Mutations in a minibinder against an archaeal HEAT repeat domain-containing protein

The target is a HEAT repeat domain-containing protein from Candidatus Micrarchaeota, possibly a single domain of it: MARYKPKSYATTPCQPGSEFIFKMPDGREVGKARSVADFVRIVKIAPLSSALYHANGEHFSPWLEMMGEKELAEKVRGMRGNDESVRKRIVQAL

The starting design is a helical minibinder of 89 residues: QTIEELLKILYDLHEEIEENLDEDAENYDDWEYMYDLTKDSIKDFEEIDSKGSESDFFSSEENSEEKFKEMMESYISNVRSYIEKLKNQ

Co-folded model of the target and the binder:
Amino acid sequence: MARYKPKSYATTPCQPGSEFIFKMPDGREVGKARSVADFVRIVKIAPLSSALYHANGEHFSPWLEMMGEKELAEKVRGMRGNDESVRKRIVQAL
Amino acid sequence: QTIEELLKILYDLHEEIEENLDEDAENYDDWEYMYDLTKDSIKDFEEIDSKGSESDFFSSEENSEEKFKEMMESYISNVRSYIEKLKNQ
Repeated sequence: MARYKPKSYATTPCQPGSEFIFKMPDGREVGKARSVADFVRIVKIAPLSSALYHANGEHFSPWLEMMGEKELAEKVRGMRGNDESVRKRIVQAL
Repeated sequence: QTIEELLKILYDLHEEIEENLDEDAENYDDWEYMYDLTKDSIKDFEEIDSKGSESDFFSSEENSEEKFKEMMESYISNVRSYIEKLKNQ
């Protein structure tokens, strides 16, 4: 519990056009992260179908690596599934 | 439905999760996760609501308030579904 609250994440914005776009499976945008801090906040509240879409597509890890977060990228790689437990594992890894 | 009404639903769900916290339950870790998640989520929804169109959450979308409500409704549905799953374990 406490491990998730005391952490702070980089607020440095990415270059314009390199944001992580949270999408529904149909392609509709539901969130936009310009920094790692934004990403962590949005992954917690995005619709589950969006989180699953991106997790199952392995979209998080390459973006986190581009942002310089190689350890976070490795932690979330391969986290796939079909329910809230996937979001739980991602949130706990972050 | 209004954003205020959706927030009230979220607060009620958060309270329901709290009522199910039982350290002796085999799935206590999942209930605790949901308690912490919904607590943080409510704060984030309140912050997004207070910022309105200035929020980074919705970049170029028209009808951003309606899309925000849709996201809240989807989130509520996901929480309700997971609560039912945990209760049936």

The target site combines nonpolar residues (I42, I45, P47, L48, V91) with basic ones (K32, R34, R41, K44, K88) and acidic ones (E29, D38, D83, E84). The binder meets it with helices 2, 3 and 4 and the loop after helix 3. All structures and binding effects described here are computed, and none has been measured. Each step mutates the binder and is compared with the parent sequence, the best design up to that point.

Step 1. Relative to the parent sequence, D29E with E61D makes the predicted interaction neither stronger nor weaker. In helix 2, binder D29 forms a salt bridge with target K88 that the longer E29 does not maintain. In the loop, shortening binder E61 removes a close approach to the like-charged target E29. Binder Y33 also loses its hydrogen bond to target E84, and binder E32 comes against target R3. These changes may offset one another, or each may matter little. Neither mutation is kept.

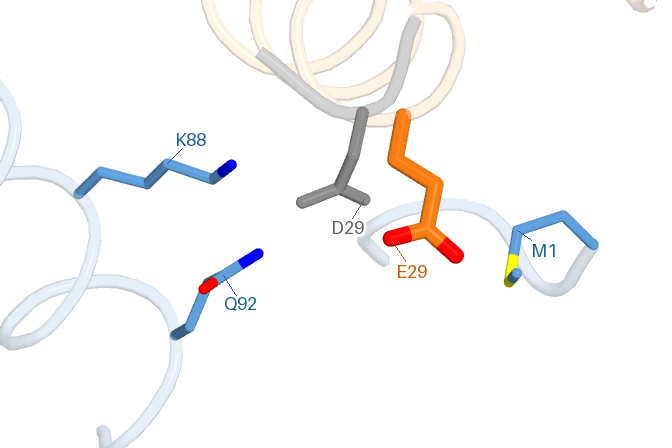
D29E near target M1, K88 and Q92, with the old side chain in gray, the new one in orange and target residues in blue. Only one of the repeated predictions is pictured each time, with dashes for its possible hydrogen bonds; a bond that most other predictions lack is treated as absent in the text.

Step 2. The sequence containing T2S is predicted to bind about as tightly as the parent. Position 2 lies at the binder's N-terminus, where neither threonine nor serine makes a lasting contact with the target, so the lost methyl group probably has no part in the interface. The parent sequence stands.

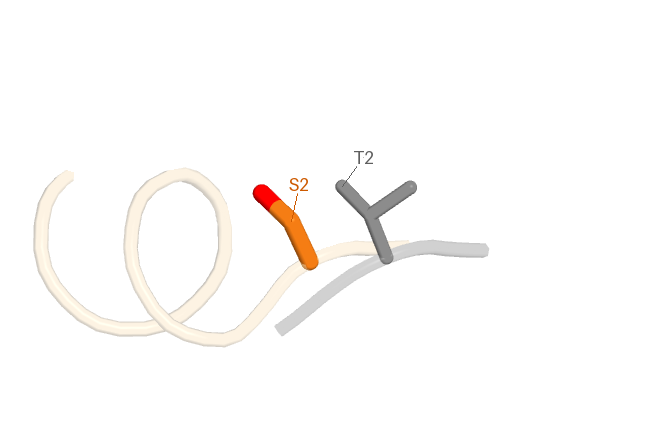
T2S, with no target residue close enough to be drawn.

Step 3. Y33I weakens the predicted affinity for the target. Binder Y33, in helix 2, rests against target K88 and V91 and forms hydrogen bonds with target E84 and the K88 backbone. Isoleucine, shorter and without a hydroxyl, retains only the contact with K88. Other contacts shift, including new salt bridges from binder D44 and E47 to target K44 and R41, but they apparently cannot replace the reach and hydrogen bonding of tyrosine. Y33 is retained.

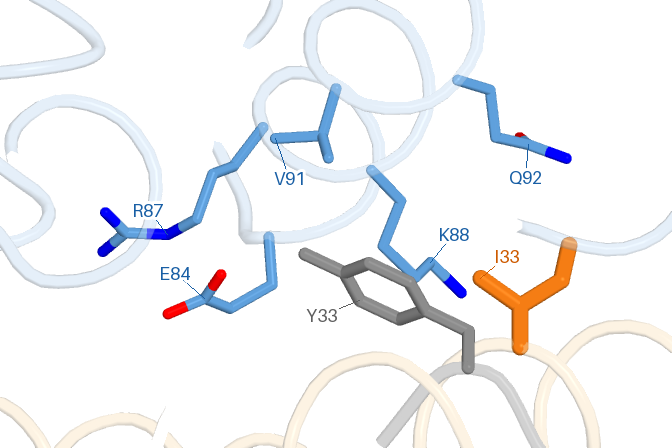
Y33I among target E84, R87, K88, V91 and Q92.

Step 4. D56K leaves the binder's modelled hold on the target far tighter. Binder D56, in helix 3, forms a salt bridge with target R34 but also lies close to the negative target D38. Lysine gives up the bridge, removes the repulsion and makes a backbone hydrogen bond to R34. Binder S59 and N78 gain hydrogen bonds involving backbone atoms with target E29 and L48, while binder D29 loses its bridge to target K88. Relief of the repulsion probably lets this segment settle against the target. D56K enters the parent sequence.

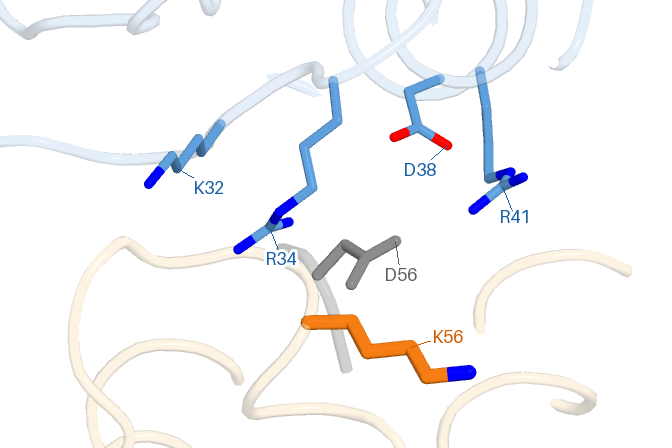
D56K beside target K32, R34, D38 and R41.

Step 5. Relative to the parent sequence, L37Y with F58Q makes the predicted interaction far weaker. In the parent, binder L37 in helix 2 leans on target K44, and binder F58 in the loop covers target V30 and G31. The variant cannot be placed on the target with confidence, so its contacts are unknown. Tyrosine may crowd the space beside K44, or polar glutamine may be a poor substitute for the ring, but the two effects cannot be separated. Both mutations are dropped.

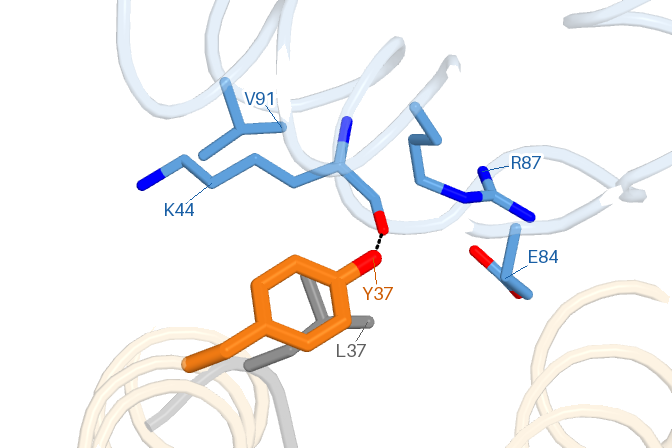
L37Y with target K44, E84, R87 and V91.

Step 6. The sequence containing K56Q and F58L is predicted to bind the target more loosely. Binder Q56 preserves the backbone hydrogen bond to target R34 but carries no positive charge near target D38. Binder L58 still reaches target V30 but no longer G31, and the neighboring binder S59 loses its backbone hydrogen bond to target E29. The lost charge, the smaller nonpolar surface or both could be responsible. K56 and F58 stay.

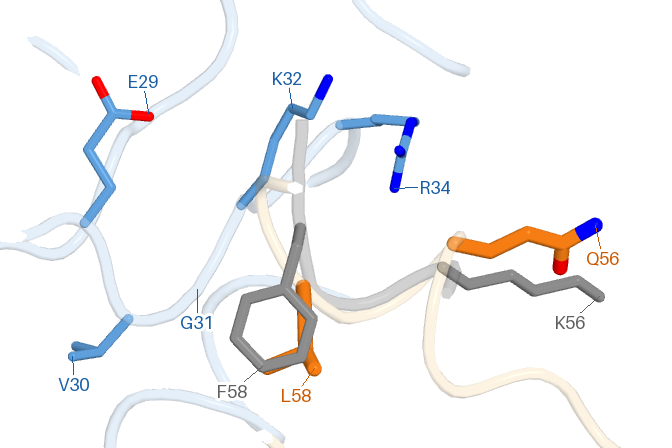
F58L and K56Q near target E29, V30, G31, K32 and R34.

Step 7. F57E greatly weakens the predicted affinity. Binder F57, in helix 3, sets its ring against target I42 and pairs its backbone with that of target K32. Glutamate loses both contacts and forms a salt bridge with target R34 instead. The flanking hydrogen bonds, from binder K56 to target R34 and from binder S59 to target E29, disappear too, although binder D29 regains target K88. A nonpolar side chain at position 57 thus appears to anchor the whole segment in a way that a salt bridge does not. The mutation is discarded.

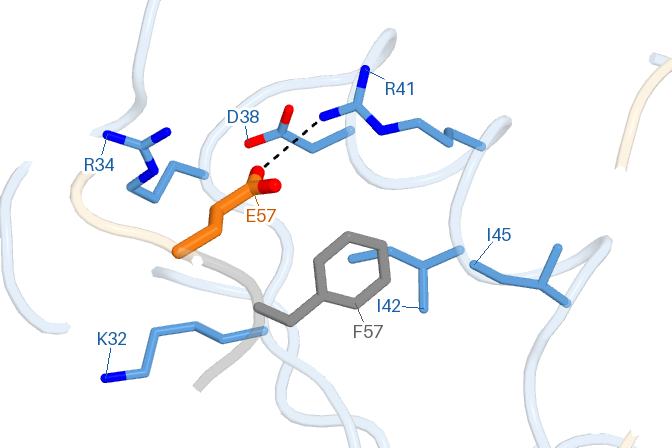
F57E among target K32, R34, D38, R41, I42 and I45.

Step 8. N78P leaves the modelled hold on the target far looser. Binder N78, in helix 4, lies against target L48 and forms a hydrogen bond with its backbone. No reliable binding arrangement emerges for the variant. Proline lacks both the side-chain amide and the backbone NH that a helix relies on, so it may distort helix 4 as well as remove a contact. The parent keeps N78.

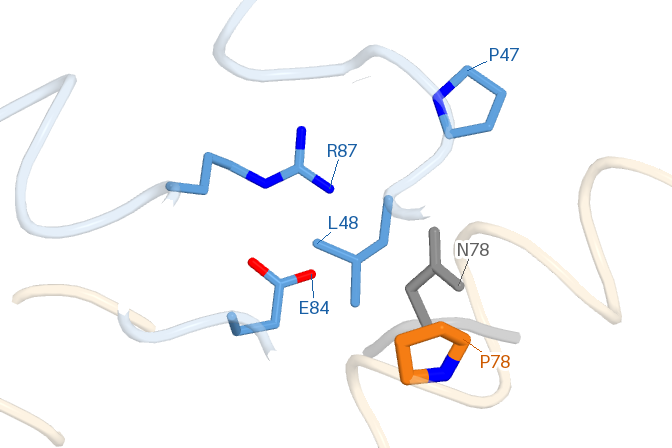
N78P near target P47, L48, E84 and R87.

Step 9. Relative to the parent sequence, M71A makes the predicted interaction far weaker. Binder M71 extends from helix 4 to target I45, which alanine only grazes. The likely cause is a gap left over the target's nonpolar patch, where a larger side chain can exclude water. M71A is not carried forward.

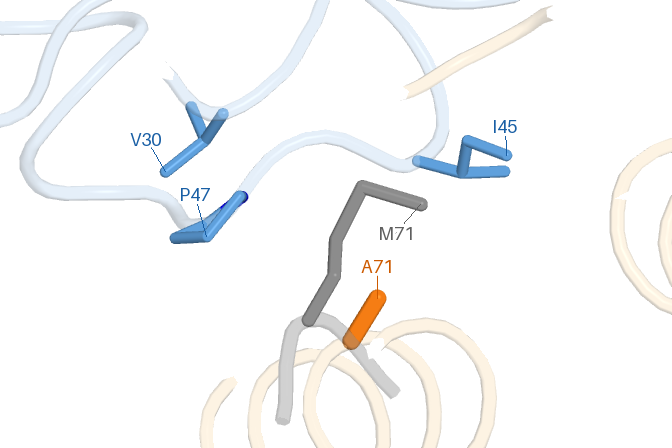
M71A facing target V30, I45 and P47.

Step 10. The sequence containing S53E and Y82E is predicted to bind the target more tightly. Position 53, in helix 3, has no stable target contact before or after. In helix 4, binder E82 lies against target E84 as Y82 does, but now brings two negative charges together. Binder N78 exchanges its hydrogen bond to the target L48 backbone for one to target E84. These contacts do not readily explain the gain, and neither mutation can be credited alone. Both join the parent sequence.

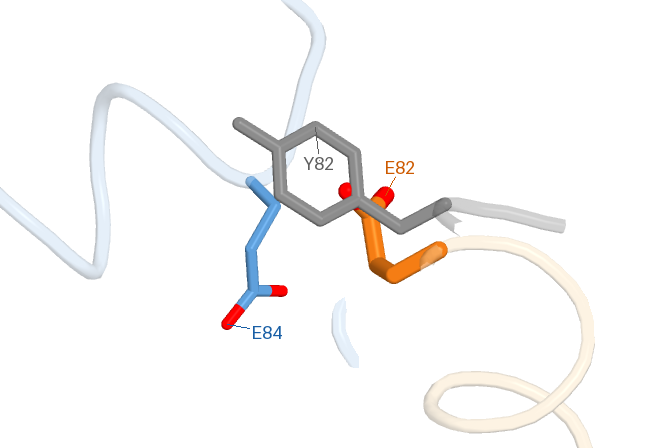
Y82E beside target E84.

Step 11. Y35F with F57L improves the predicted affinity. Position 35, in helix 2, stays clear of the target with either ring. Binder L57 preserves the backbone pairing with target K32 and the contact with target I42, while shedding the contact that F57 makes with target D38 in this parent. Binder F58 gains a backbone hydrogen bond to target R34. The smaller nonpolar side chain may seat the segment better, though a contribution from Y35F cannot be excluded. Both mutations are carried forward.

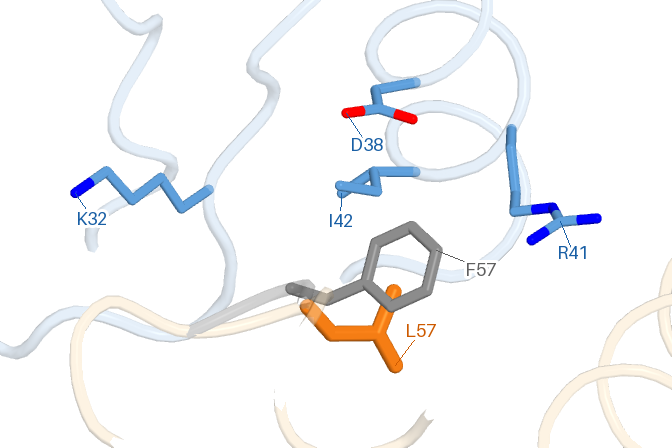
F57L among target K32, D38, R41 and I42.

Step 12. M71L with N78D leaves the modelled hold on the target about as it is in the parent. Binder L71 maintains the contact with target I45 and adds target P47, consistent with a need for nonpolar bulk here. Binder D78 stays against target L48, with a hydrogen bond to its backbone replacing the one to target E84, and binder M34 moves against E84. The rearrangement brings no evident net benefit, and neither mutation is adopted.

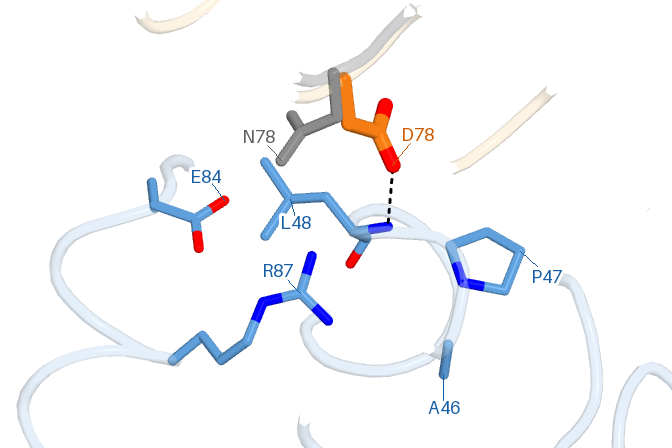
N78D near target A46, P47, L48, E84 and R87.

Step 13. Relative to the parent sequence, E32K with M71L makes the predicted interaction neither stronger nor weaker. Binder position 32, in helix 2, has no persistent target contact with either charge. Binder L71 again touches target I45 and P47, and binder D29 recovers its salt bridge to target K88. Leucine appears to be an adequate substitute for methionine, but the added contacts give no advantage. The parent is unchanged.

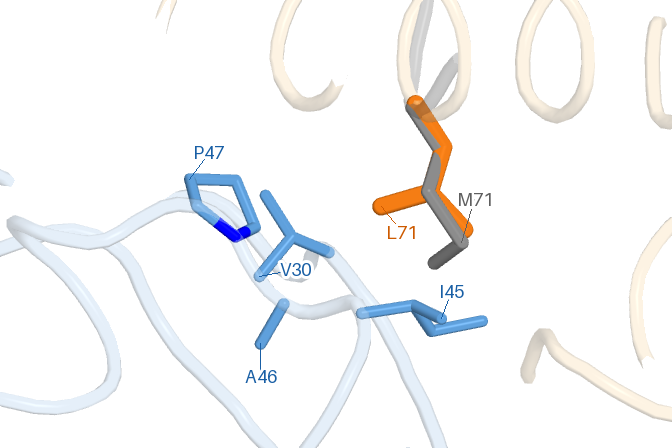
M71L facing target V30, I45, A46 and P47.

Step 14. The sequence containing L57E is predicted to bind the target far more loosely. The contact of binder L57 with target I42 and its backbone pairing with target K32 are both lost. Glutamate finds no lasting partner, and the binder docks in a different arrangement. As in step 7, the probable cause is a charge placed where the target presents a nonpolar surface. L57 remains.

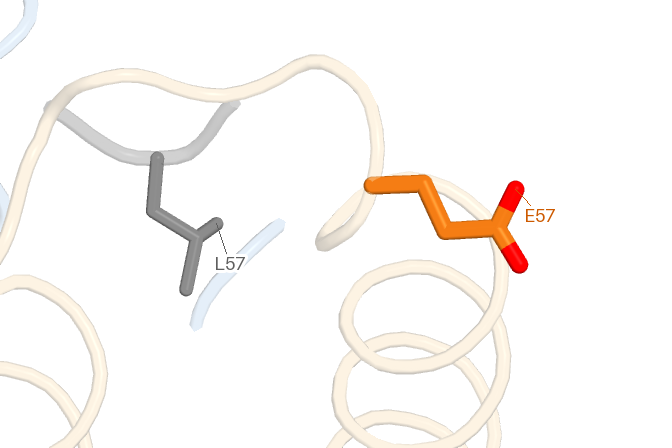
L57E, with the old binder laid onto the new pose and no target residue close enough to be drawn.

Step 15. S74Y with K85Q weakens the predicted affinity. In helix 4, the small binder S74 fits against target P47, while binder K85 only brushes target D83. The variant sits differently on the target, with binder Y74 against target R87 and K88 and binder Q85 out of contact. The ring may be too large for the space beside P47, although the lost charge at position 85 could also contribute. Neither mutation is kept.

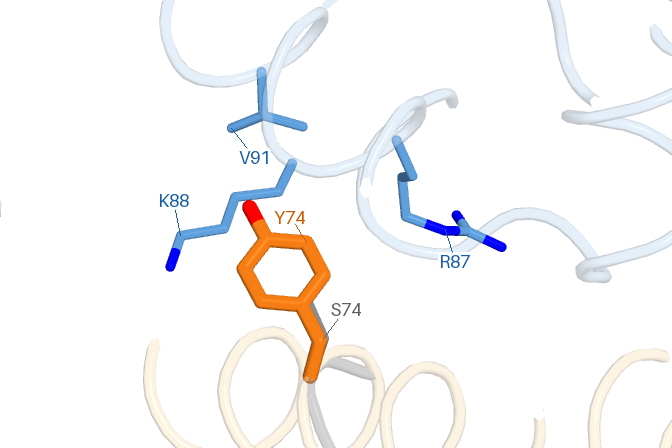
S74Y near target R87, K88 and V91, with the old binder laid onto the new pose.

Step 16. E32K alone leaves the modelled hold on the target essentially unchanged. Neither side chain engages the target consistently, and the only gain is a contact between binder Y33 and target V91. Charge at position 32 seems to matter little, which suggests that M71L is also close to neutral in step 13. The parent retains E32.

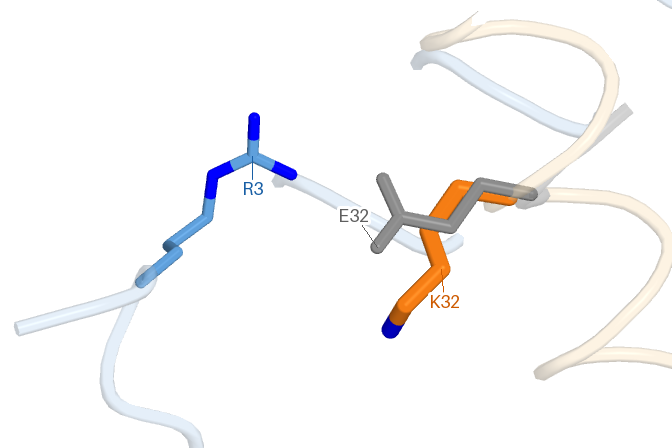
E32K near target R3.

Step 17. Relative to the parent sequence, Y11K makes the predicted interaction neither stronger nor weaker. Binder position 11 lies in helix 1 and makes no sustained target contact as tyrosine or lysine, which probably explains why so large a chemical change is tolerated. The mutation is not adopted.

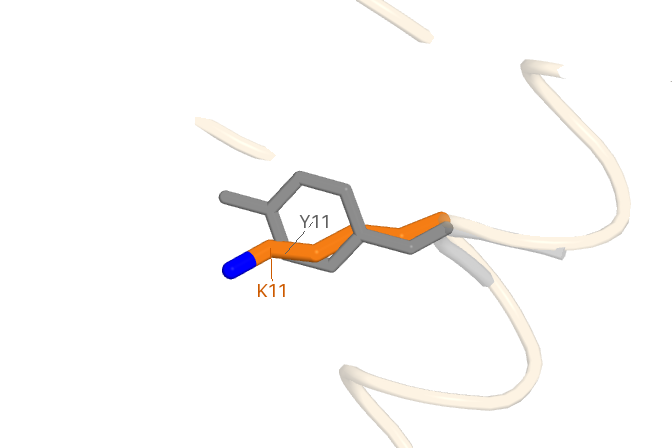
Y11K, with no target residue close enough to be drawn.

The best design is the one from step 11, which carries Y35F, S53E, D56K, F57L and Y82E. Its interface is modelled with confidence, and it is predicted to bind far better than the starting design.

Final sequence: QTIEELLKILYDLHEEIEENLDEDAENYDDWEYMFDLTKDSIKDFEEIDSKGEESKLFSSEENSEEKFKEMMESYISNVRSEIEKLKNQ

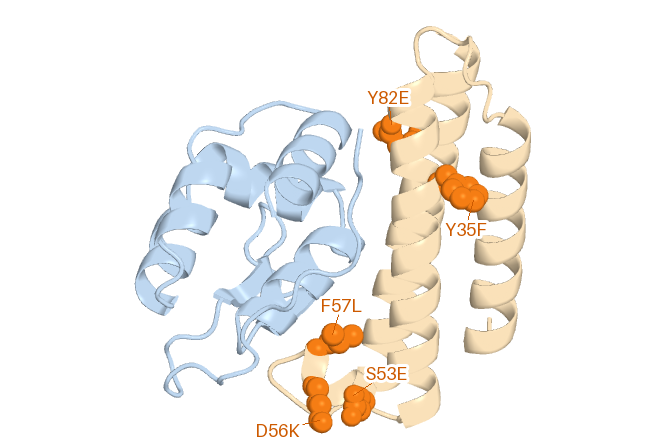
The final complex, with the target in pale blue, the binder in pale orange and the side chains that differ from the start as orange spheres.

The predictions favor a binder that covers the target's nonpolar patch and holds residues 56 to 59 against target E29 to R34 through backbone hydrogen bonds. Binder position 57 needs a nonpolar side chain against target I42, either leucine or phenylalanine. Position 71 needs the bulk of methionine or leucine against target I45, a residue that binder F45 and Y75 also touch. Lysine is favored over aspartate at position 56, near target D38, and tyrosine over isoleucine at position 33, where it can form hydrogen bonds with target E84 and K88.

The predictions also support keeping binder L37, F58 and the small S74, although each is changed only alongside another mutation. Asparagine suits position 78, and aspartate is tolerated there together with M71L. Binder D30, D40, D44 and E47 complement target K88, K44 and R41 in the final model, but their individual value is untested. The changes to avoid are glutamate at 57, alanine at 71 and proline at 78, while the substitutions tried at positions 2, 11 and 32 make little predicted difference.